A site made mostly of loops poses an awkward chemical problem: small nonpolar patches lie among acidic side chains and exposed backbone, so a binder has to bury the greasy parts without stranding the polar ones. The site here belongs to a fungal IgE-binding protein, and the binder is a 67-residue minibinder.

Target sequence: MQLTSLLTSAALAGLSIAAPAQKRDFSGPYTVIAHKPGFPFDGLEVQAAGEHFFLSPGGAPAYYCPTEVGSACPNTTDTVMVGSSMDTEVPGGQQMYTQIGGAIAFTQAHSASEYNYLEPGPSPNSNGHWLGFSGEGMTACPVASQPGTWQVYAEVAGFNQTGCACFKGKAKHWTGGVGAWQYV

Starting binder: MTEEEQEKKKLLKELDKAISKLSDKQLDKFLVEQWFKRGPPYRNMPYSDYSLEVLKEAIKDAKKAAQ

In silico complex, binder last:
């Protein structure tokens, strides 16, 4: 419904494409829920561990907070993201990125180094769909050494894992404070 | 690449190298001290977004932490 003005082009288009009735904003912190009806990981939160991301029933993120931080240590068991970064307190932050072959990774808390780097990490679009940097969809691949656990990949050029299941990552706004000191 | 971008890339490599020399205990102490020193604007801030001056100071702090 853009009957209001043919002259609204630059200003309204530049300002907003006249924000629709939806009041959602994914510029803040979020978690990611996997949507794949009929699969064991449907409805699970994407969890950070080992500098990668996983879907596992009953799973929780791997995180750490030094005792010296004390009461400022975040008190949640969720994997919280913001933009293409992890939502953390640790100096230098932790950035998500995508590796050659599609594995989604995050940097070590103390390092800007990215290993087997292909492209920047995923982020949610305006509708809350969590997509790879170039618009890639998500897929989950079984972890042979951990039955019931699936590793998260973006379907990049050169993706060649087998036994995987594509899923929709749904970003969900997070209001619980900073997710962790660091994910590990 | 601008002069500033070239200098920042150099400083980021230098910081990473200095941090890589820290033991686990030295690293925790360094990170906690940086967190107290810099406060909220630097939470969730990647090193690539630090100003050149703050990067230089962080490098000095990391080298001192290795002593």
């Amino acid at each position: 419904m853009q009957l209001t003005s043919l002259l609204t082009s630059a200003a309204l288009a530049g300002l907003s494409i006249a924000a629709p009735a939806q009041k959602r904003d994914f510029s803040g912190p979020y978690t990611v829920i996997a949507h794949k009806p009929g699969f064991p990981f449907d409805g699970l939160e994407v969890q950070a561990a080992g500098e990668h991301f996983f879907l596992s029933p009953g799973g929780a993120p791997a995180y750490y907070c030094p005792t010296e931080v004390g009461s400022a240590c975040p008190n949640t068991t969720d994997t919280v993201m913001v933009g293409s970064s992890m939502d953390t307190e640790v100096p230098g932050g932790q950035q998500m990125y995508t590796q050659i072959g599609g594995a989604i990774a995050f940097t070590q808390a103390h390092s800007a180094s990215e290993y087997n780097y292909l492209e920047p990490g995923p982020s949610p679009n305006s509708n809350g769909h969590w997509l790879g940097f170039s618009g890639e969809g998500m897929t989950a691949c079984p972890v042979a050494s951990q039955p019931g656990t699936w590793q998260v990949y973006a379907e990049v050029a050169g993706f060649n894992q087998t036994g995987c299941a594509c899923f929709k990552g749904k970003a969900k706004h997070w209001t619980g404070g900073v997710g962790a000191w660091q994910y590990v | 690449m601008t002069e500033e971008e070239q200098e920042k890339k150099k400083l980021l490599k230098e910081l990473d190298k200095a941090i890589s020399k820290l033991s686990d205990k030295q690293l925790d102490k360094f990170l906690v001290e940086q967190w107290f020193k810099r406060g909220p604007p630097y939470r969730n801030m990647p090193y690539s977004d630090y100003s050149l001056e703050v990067l230089k100071e962080a490098i000095k702090d990391a080298k001192k932490a290795a002593q």

Every structure here is a prediction, and every verdict on binding is drawn from those predictions, with nothing measured. At the outset, the binder's second helix lies across the target's Tyr64, Pro66, Val69, Pro91 and Trp181. The binder loop after it follows the target from Asp87 to Gln95, while the first helix reaches His110 and Ser111. Each candidate is built on the best design so far, the incumbent, and compared with it.

The first candidate is D28F/R43E/N44D/Y50T. In the starting binder, Asp28 hydrogen-bonds to the target's Tyr64, Arg43 forms a salt bridge with Glu89, Asn44 bonds to Asp87 and the Thr88 backbone, and Tyr50 bonds to the Gly92 backbone. The set is predicted to diminish binding sharply, and the starting design stays. No reliable placement emerges for the variant. Bringing two new carboxylates toward the target's Asp87 and Glu89 plausibly causes repulsion, though the blame cannot be divided among the swaps.

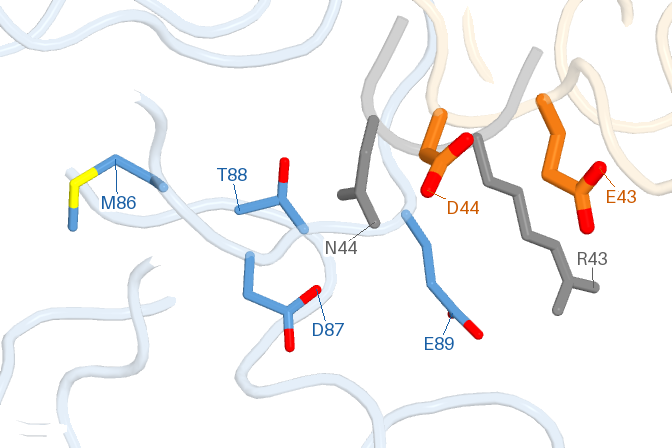
N44D and R43E, laid onto the starting pose near the target's Asp87, Thr88 and Glu89, with old side chains gray, new ones orange and target residues blue. The close-ups each come from a single predicted structure, whose polar contacts are dashed; only those that persist from model to model count as bonds in the text.

W35F alters a second-helix tryptophan that rests against the target's Val69, Ala72, Glu89, Pro91 and Trp181. The swap is expected to enhance affinity, and it enters the incumbent. Phe35 keeps those partners except Val69, which the binder's Phe36 picks up, while the binder's Asn44 stops packing against Asp87. The smaller ring may fill this hollow adequately while letting its neighbor settle onto the target.

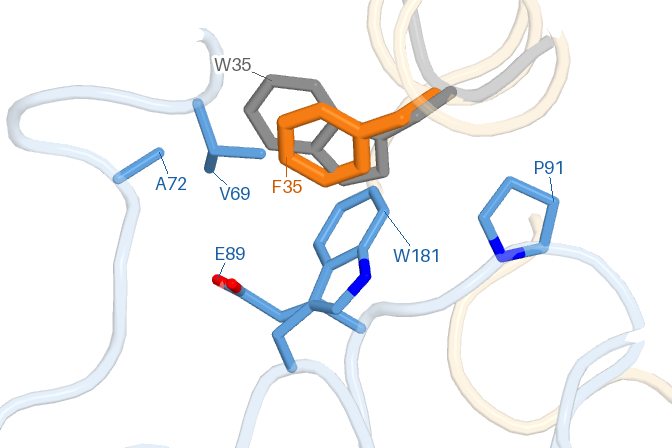
W35F among the target's Val69, Ala72, Glu89, Pro91 and Trp181.

Next comes L27W, at a leucine near the start of the second helix that leans on the target's His110. Predicted binding falls steeply, and the swap is dropped. Trp27 reaches both Ala109 and His110, but elsewhere the binder's Val32 leaves Trp181, and its Asn44 trades hydrogen bonds with Asp87 and Thr88 for one to the Met86 backbone. In this background, the larger ring seems to shift the binder at the expense of distant contacts.

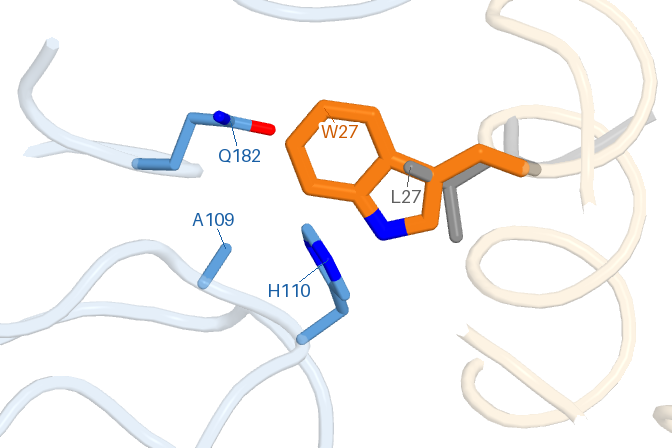
L27W beside the target's Ala109, His110 and Gln182.

I19L/L27F/Y47W/A66G spans the binder. Ile19 and Leu27 both touch the target's His110, Tyr47 lies on Pro91 and Gly92 and hydrogen-bonds to the Pro91 backbone, and Ala66, in the third helix, has no lasting partner. The combination is expected to reduce affinity and is set aside. Leu19 only grazes His110, Phe27 holds on to it, and Trp47 keeps the packing without the hydrogen bond. Gly66 remains out of contact, though glycine can loosen a helix. Any of these could contribute.

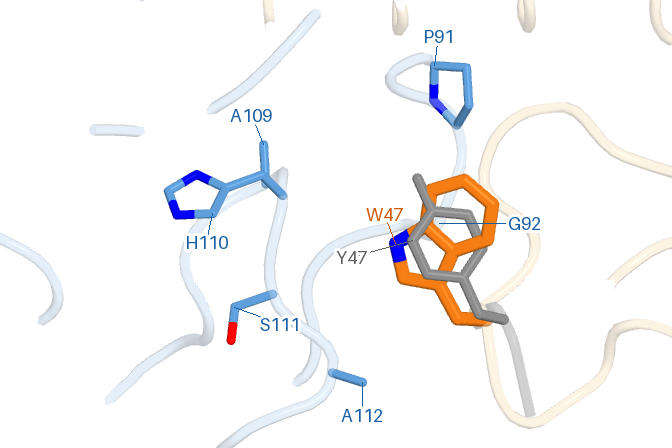
Y47W with the target's Pro91, Gly92 and the stretch from Ala109 to Ala112.

F35M puts a flexible chain in place of the ring that meets the target's Ala72, Glu89, Pro91 and Trp181. It is predicted to diminish binding, so phenylalanine stays. Met35 retains only Pro91 and Trp181. The binder's Val32 and Phe36 lose Pro66 and Val69 respectively, and its Asp28 ends up near the like-charged Glu68. A broad, rigid face probably seats this helix better.

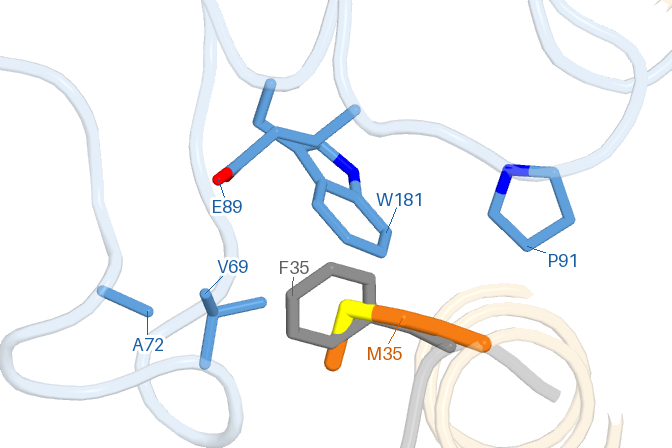
F35M facing the target's Val69, Ala72, Glu89, Pro91 and Trp181.

Q34L removes the amide from a second-helix residue that touches the target's Pro91. Expected affinity is essentially unchanged, and the incumbent stands. Leu34 makes the same contact, while the binder's Leu31 slips off Val90. Either side chain can apparently offer the proline enough hydrocarbon.

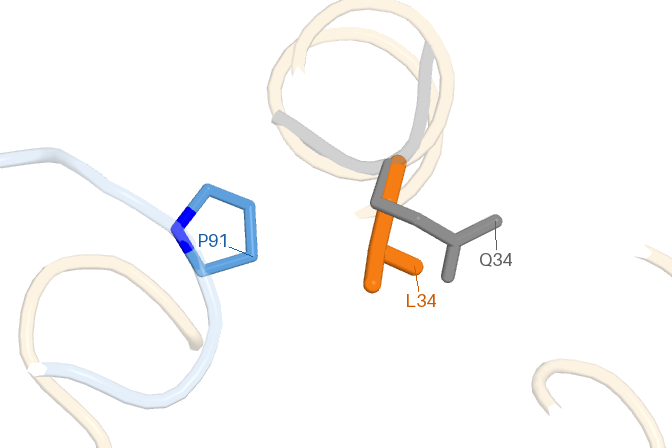
Q34L next to the target's Pro91.

L27F, now on its own, replaces the binder leucine resting on the target's His110. The prediction is a large loss of binding, and Leu27 is retained. Like tryptophan, Phe27 adds Ala109, while the binder's Val32 loses Trp181 and its Asn44 gives up the bonds to Asp87 and Thr88. The repeated pattern suggests that a ring here fits poorly with the rest of this incumbent. The earlier set containing L27F fared less badly, so the effects do not simply add.

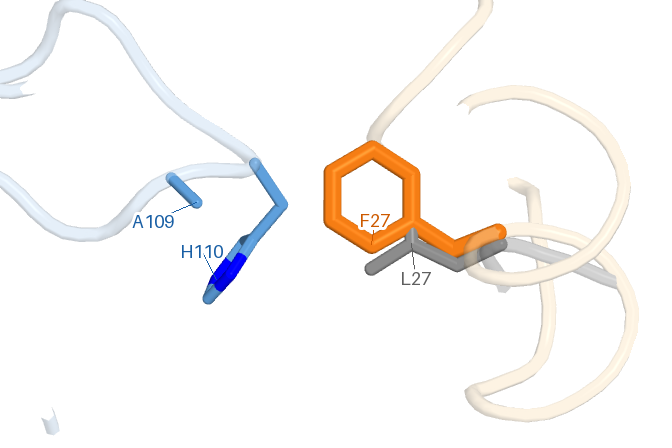
L27F beside the target's Ala109 and His110.

N44G strips the side chain from the binder's loop asparagine, which hydrogen-bonds to the target's Asp87 and the Thr88 backbone. This is predicted to boost binding, and the incumbent now carries W35F/N44G. Gly44 makes a backbone-to-backbone hydrogen bond with Glu89, and the binder's Met45 makes another with Gly92. Glycine allows close approach and unusual backbone angles, which likely lets the two loops pair directly.

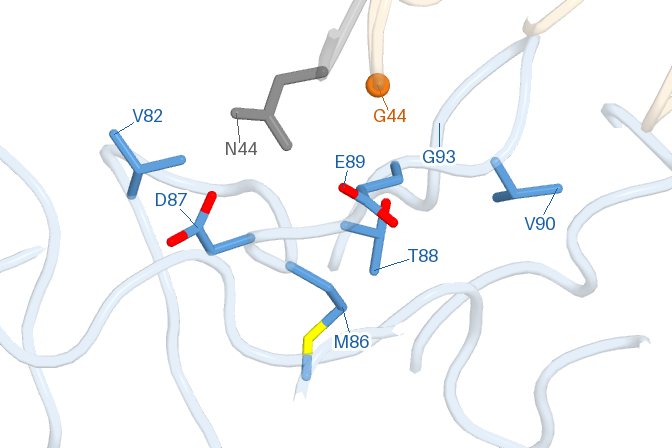
N44G along the target's loop from Met86 to Val90, with Val82 and Gly93.

L31P changes a leucine within the second helix that covers the target's Val90 and Pro91. It is expected to reduce affinity severely and is not kept. Pro31 touches His110 instead, the binder's Asp28 loses Tyr64, and its Tyr47 no longer bonds to the Pro91 backbone. Proline cannot donate a helical hydrogen bond, so distortion of the helix probably compounds the lost packing.

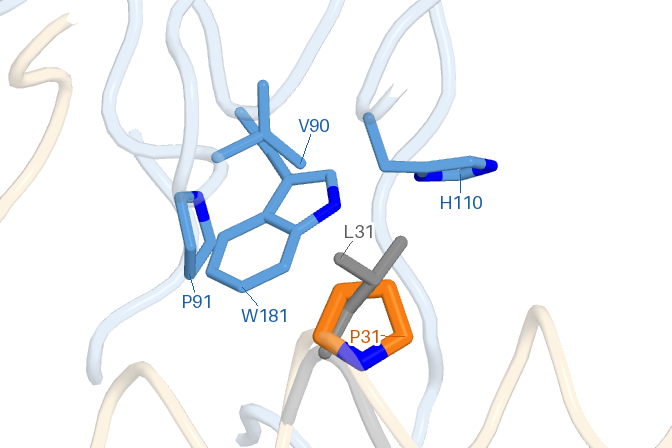
L31P near the target's Val90, Pro91, His110 and Trp181.

D28E/L31R/Q34R/F35H rewrites the contact face of the second helix. Beforehand, Asp28 bonds to the target's Tyr64, Leu31 covers Val90 and Pro91, Gln34 touches Pro91, and Phe35 spans Val69, Ala72, Glu89, Pro91 and Trp181. Predicted binding drops heavily, leaving the incumbent in place. Glu28 keeps the hydrogen bond but sits close to the acidic Glu68, and His35 loses Val69 and Ala72. Both arginines lie on Pro91, with Arg31 extending to Ala109 and His110. Burying charge on a nonpolar patch is a plausible cost, although no swap is isolated.

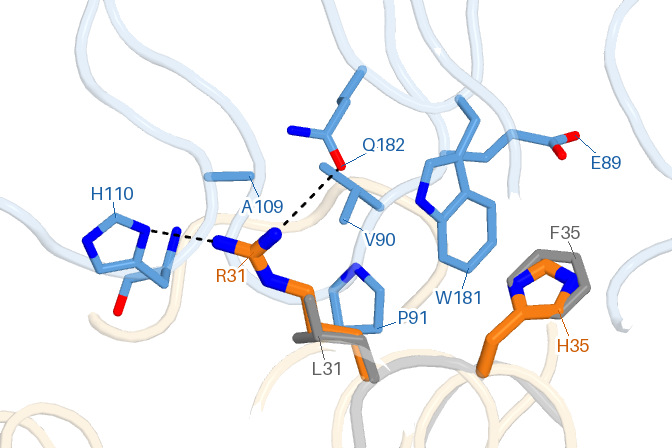
L31R and F35H amid the target's Glu89, Val90, Pro91, His110 and Trp181.

P46A relaxes a proline in the binder's loop that just brushes the target's Gly92, Gly93 and Gln95. Binding is predicted to hold steady, and the swap is not adopted. Ala46 makes the same faint contacts, suggesting that the proline ring contributes little.

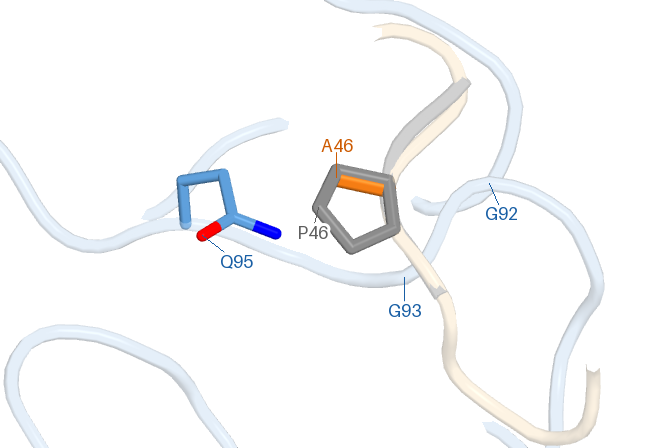
P46A near the target's Gly92, Gly93 and Gln95.

D16K reverses the charge of a first-helix residue that, in this incumbent, skims the target's Ser111 and Ala112. Expected affinity stays level, so Asp16 remains. Lys16 is only lightly in touch with Ser111. With such loose contact to uncharged partners, the sign of the charge seems unimportant.

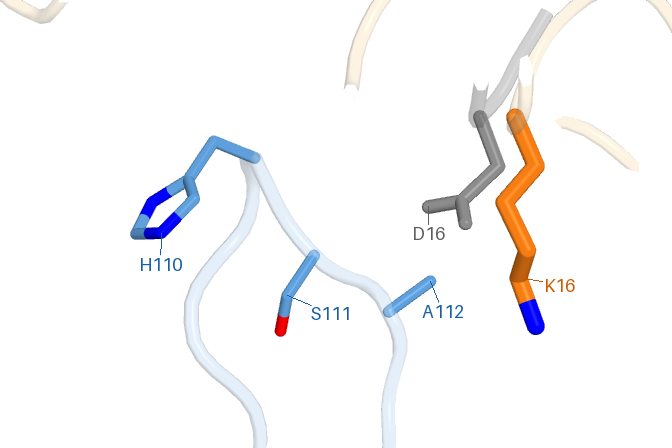
D16K beside the target's His110, Ser111 and Ala112.

S51D adds a charge at a binder loop position with no persistent target contact. The prediction shows no real change in binding, and the serine is kept. Asp51 also finds no partner, as expected of a side chain away from the interface.

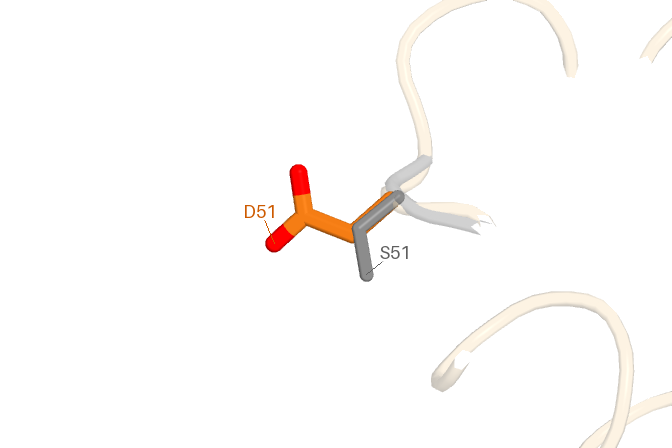
S51D, with the old binder laid onto the new pose and no target residue near enough to draw.

M45L concerns the loop methionine whose backbone bonds to the target's Gly92. It is expected to leave affinity about where it was, and the incumbent holds. Leu45 preserves the bond, and the binder's Pro46 now rests on Gln95. A main-chain interaction presumably accepts either side chain.

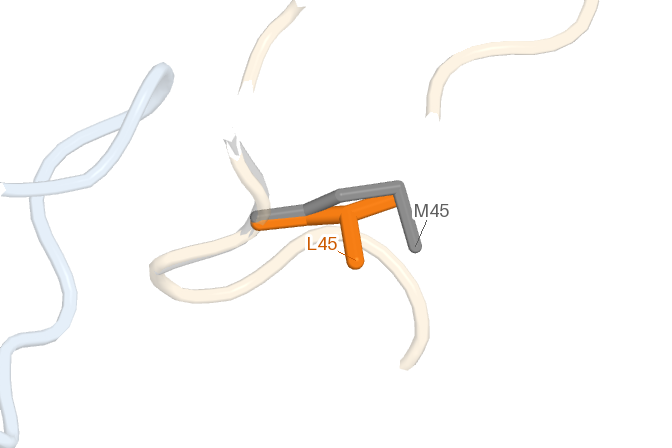
M45L, with no target residue close enough to be shown.

L27T puts a smaller, partly polar residue in place of the binder leucine against the target's His110. Predicted binding is much the same, and the swap is passed over. Thr27 still touches His110, so a modest side chain appears sufficient for that contact.

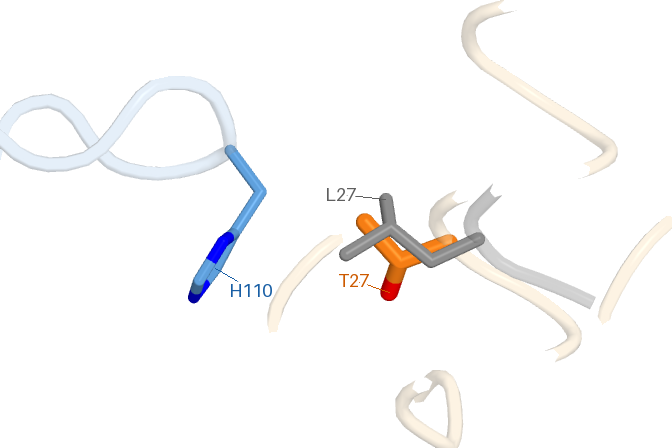
L27T against the target's His110.

L27W/L31I/P46A/Y47W changes the helix and loop together. In the incumbent, Leu27 meets the target's His110, Leu31 covers Val90 and Pro91, Pro46 grazes Gly92, Gly93 and Gln95, and Tyr47 lies on Pro91 and Gly92 while bonding to the Pro91 backbone. The set is expected to enhance affinity, and all four swaps join the incumbent.

Trp27 covers Ala109 and His110, Ile31 exchanges Val90 for Trp181, and Ala46 stays marginal. Trp47 keeps its packing and pairs its backbone with Gly92, while the backbone bonds from binder positions 44 and 45 disappear. The binder's Pro41 now meets Glu89, and its Arg43 rests on Pro29 and Asp87. L27W was costly alone, so the accompanying swaps or the earlier N44G may allow a seating that accommodates the ring. No single swap can take the credit.

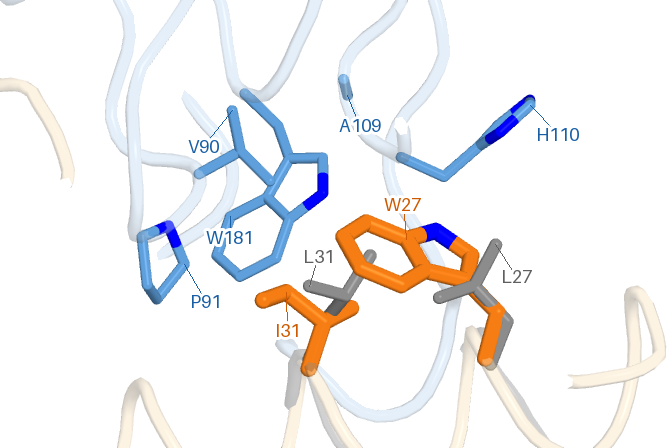
L31I and L27W with the target's Val90, Pro91, Ala109, His110 and Trp181.

F35L substitutes a branched aliphatic side chain for the binder ring lying on the target's Ala72, Glu89, Pro91 and Trp181. It is predicted to diminish binding greatly, and Phe35 stays. Leu35 reaches only Trp181, the binder's Phe36 loses Val69, and its Arg43 loses a bond to the Gly176 backbone. New hydrogen bonds from the binder's Asp16 to Ser111 and Ser113 do not compensate. As with methionine, the hollow seems underfilled without an aromatic ring.

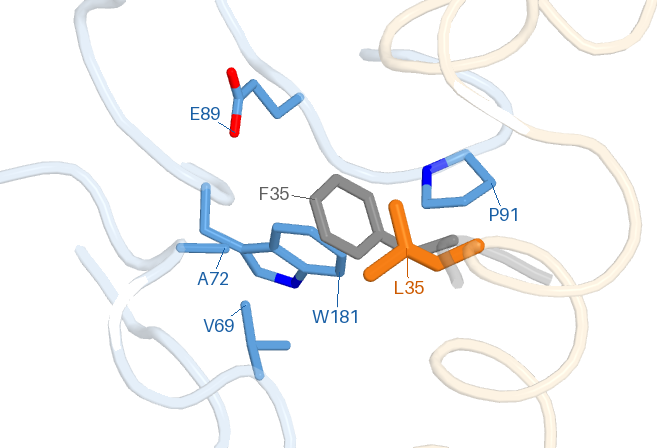
F35L among the target's Val69, Ala72, Glu89, Pro91 and Trp181.

The best design overall carries L27W/L31I/W35F/N44G/P46A/Y47W. It is predicted to bind far better than the start, with a confidently modelled interface.

Final binder: MTEEEQEKKKLLKELDKAISKLSDKQWDKFIVEQFFKRGPPYRGMAWSDYSLEVLKEAIKDAKKAAQ

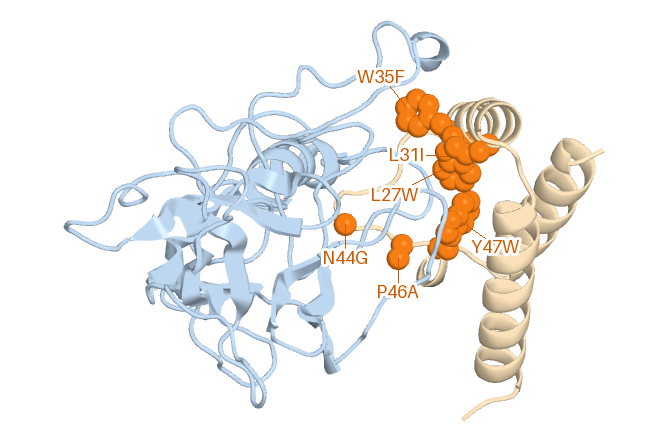
The whole final complex, with the target pale blue, the binder pale orange and the side chains that differ from the start as orange spheres.

For this target, the predictions favor an intact helix presenting a nonpolar face to Pro91, Trp181 and their neighbors. Binder position 35 does best with phenylalanine, ahead of tryptophan, methionine and leucine. A branched hydrophobic residue suits position 31, while Val32 covers the target's Pro66 and Glu68, Phe36 covers Val69, and Asp28 hydrogen-bonds to Tyr64. The target's His110 is met by Ile19 and position 27, where leucine or threonine serves and tryptophan succeeds only alongside other changes.

In the binder's loop, the predictions favor glycine at 44, and the best design has an aromatic ring at 47 over the target's Pro91 and Gly92. It also keeps Arg43, which ends up salt-bridged to Asp87 and bonded to the backbone of Gly176 and Gly177. Binder positions 16, 34, 45, 46 and 51 tolerate the swaps tried. The predictions argue against proline within the contact helix, a nonaromatic residue at 35, and a ring added at 27 in isolation. More tentatively, since the evidence comes from combined swaps, they discourage acids facing the target's Glu68, Asp87 or Glu89, and charged side chains buried against Pro91.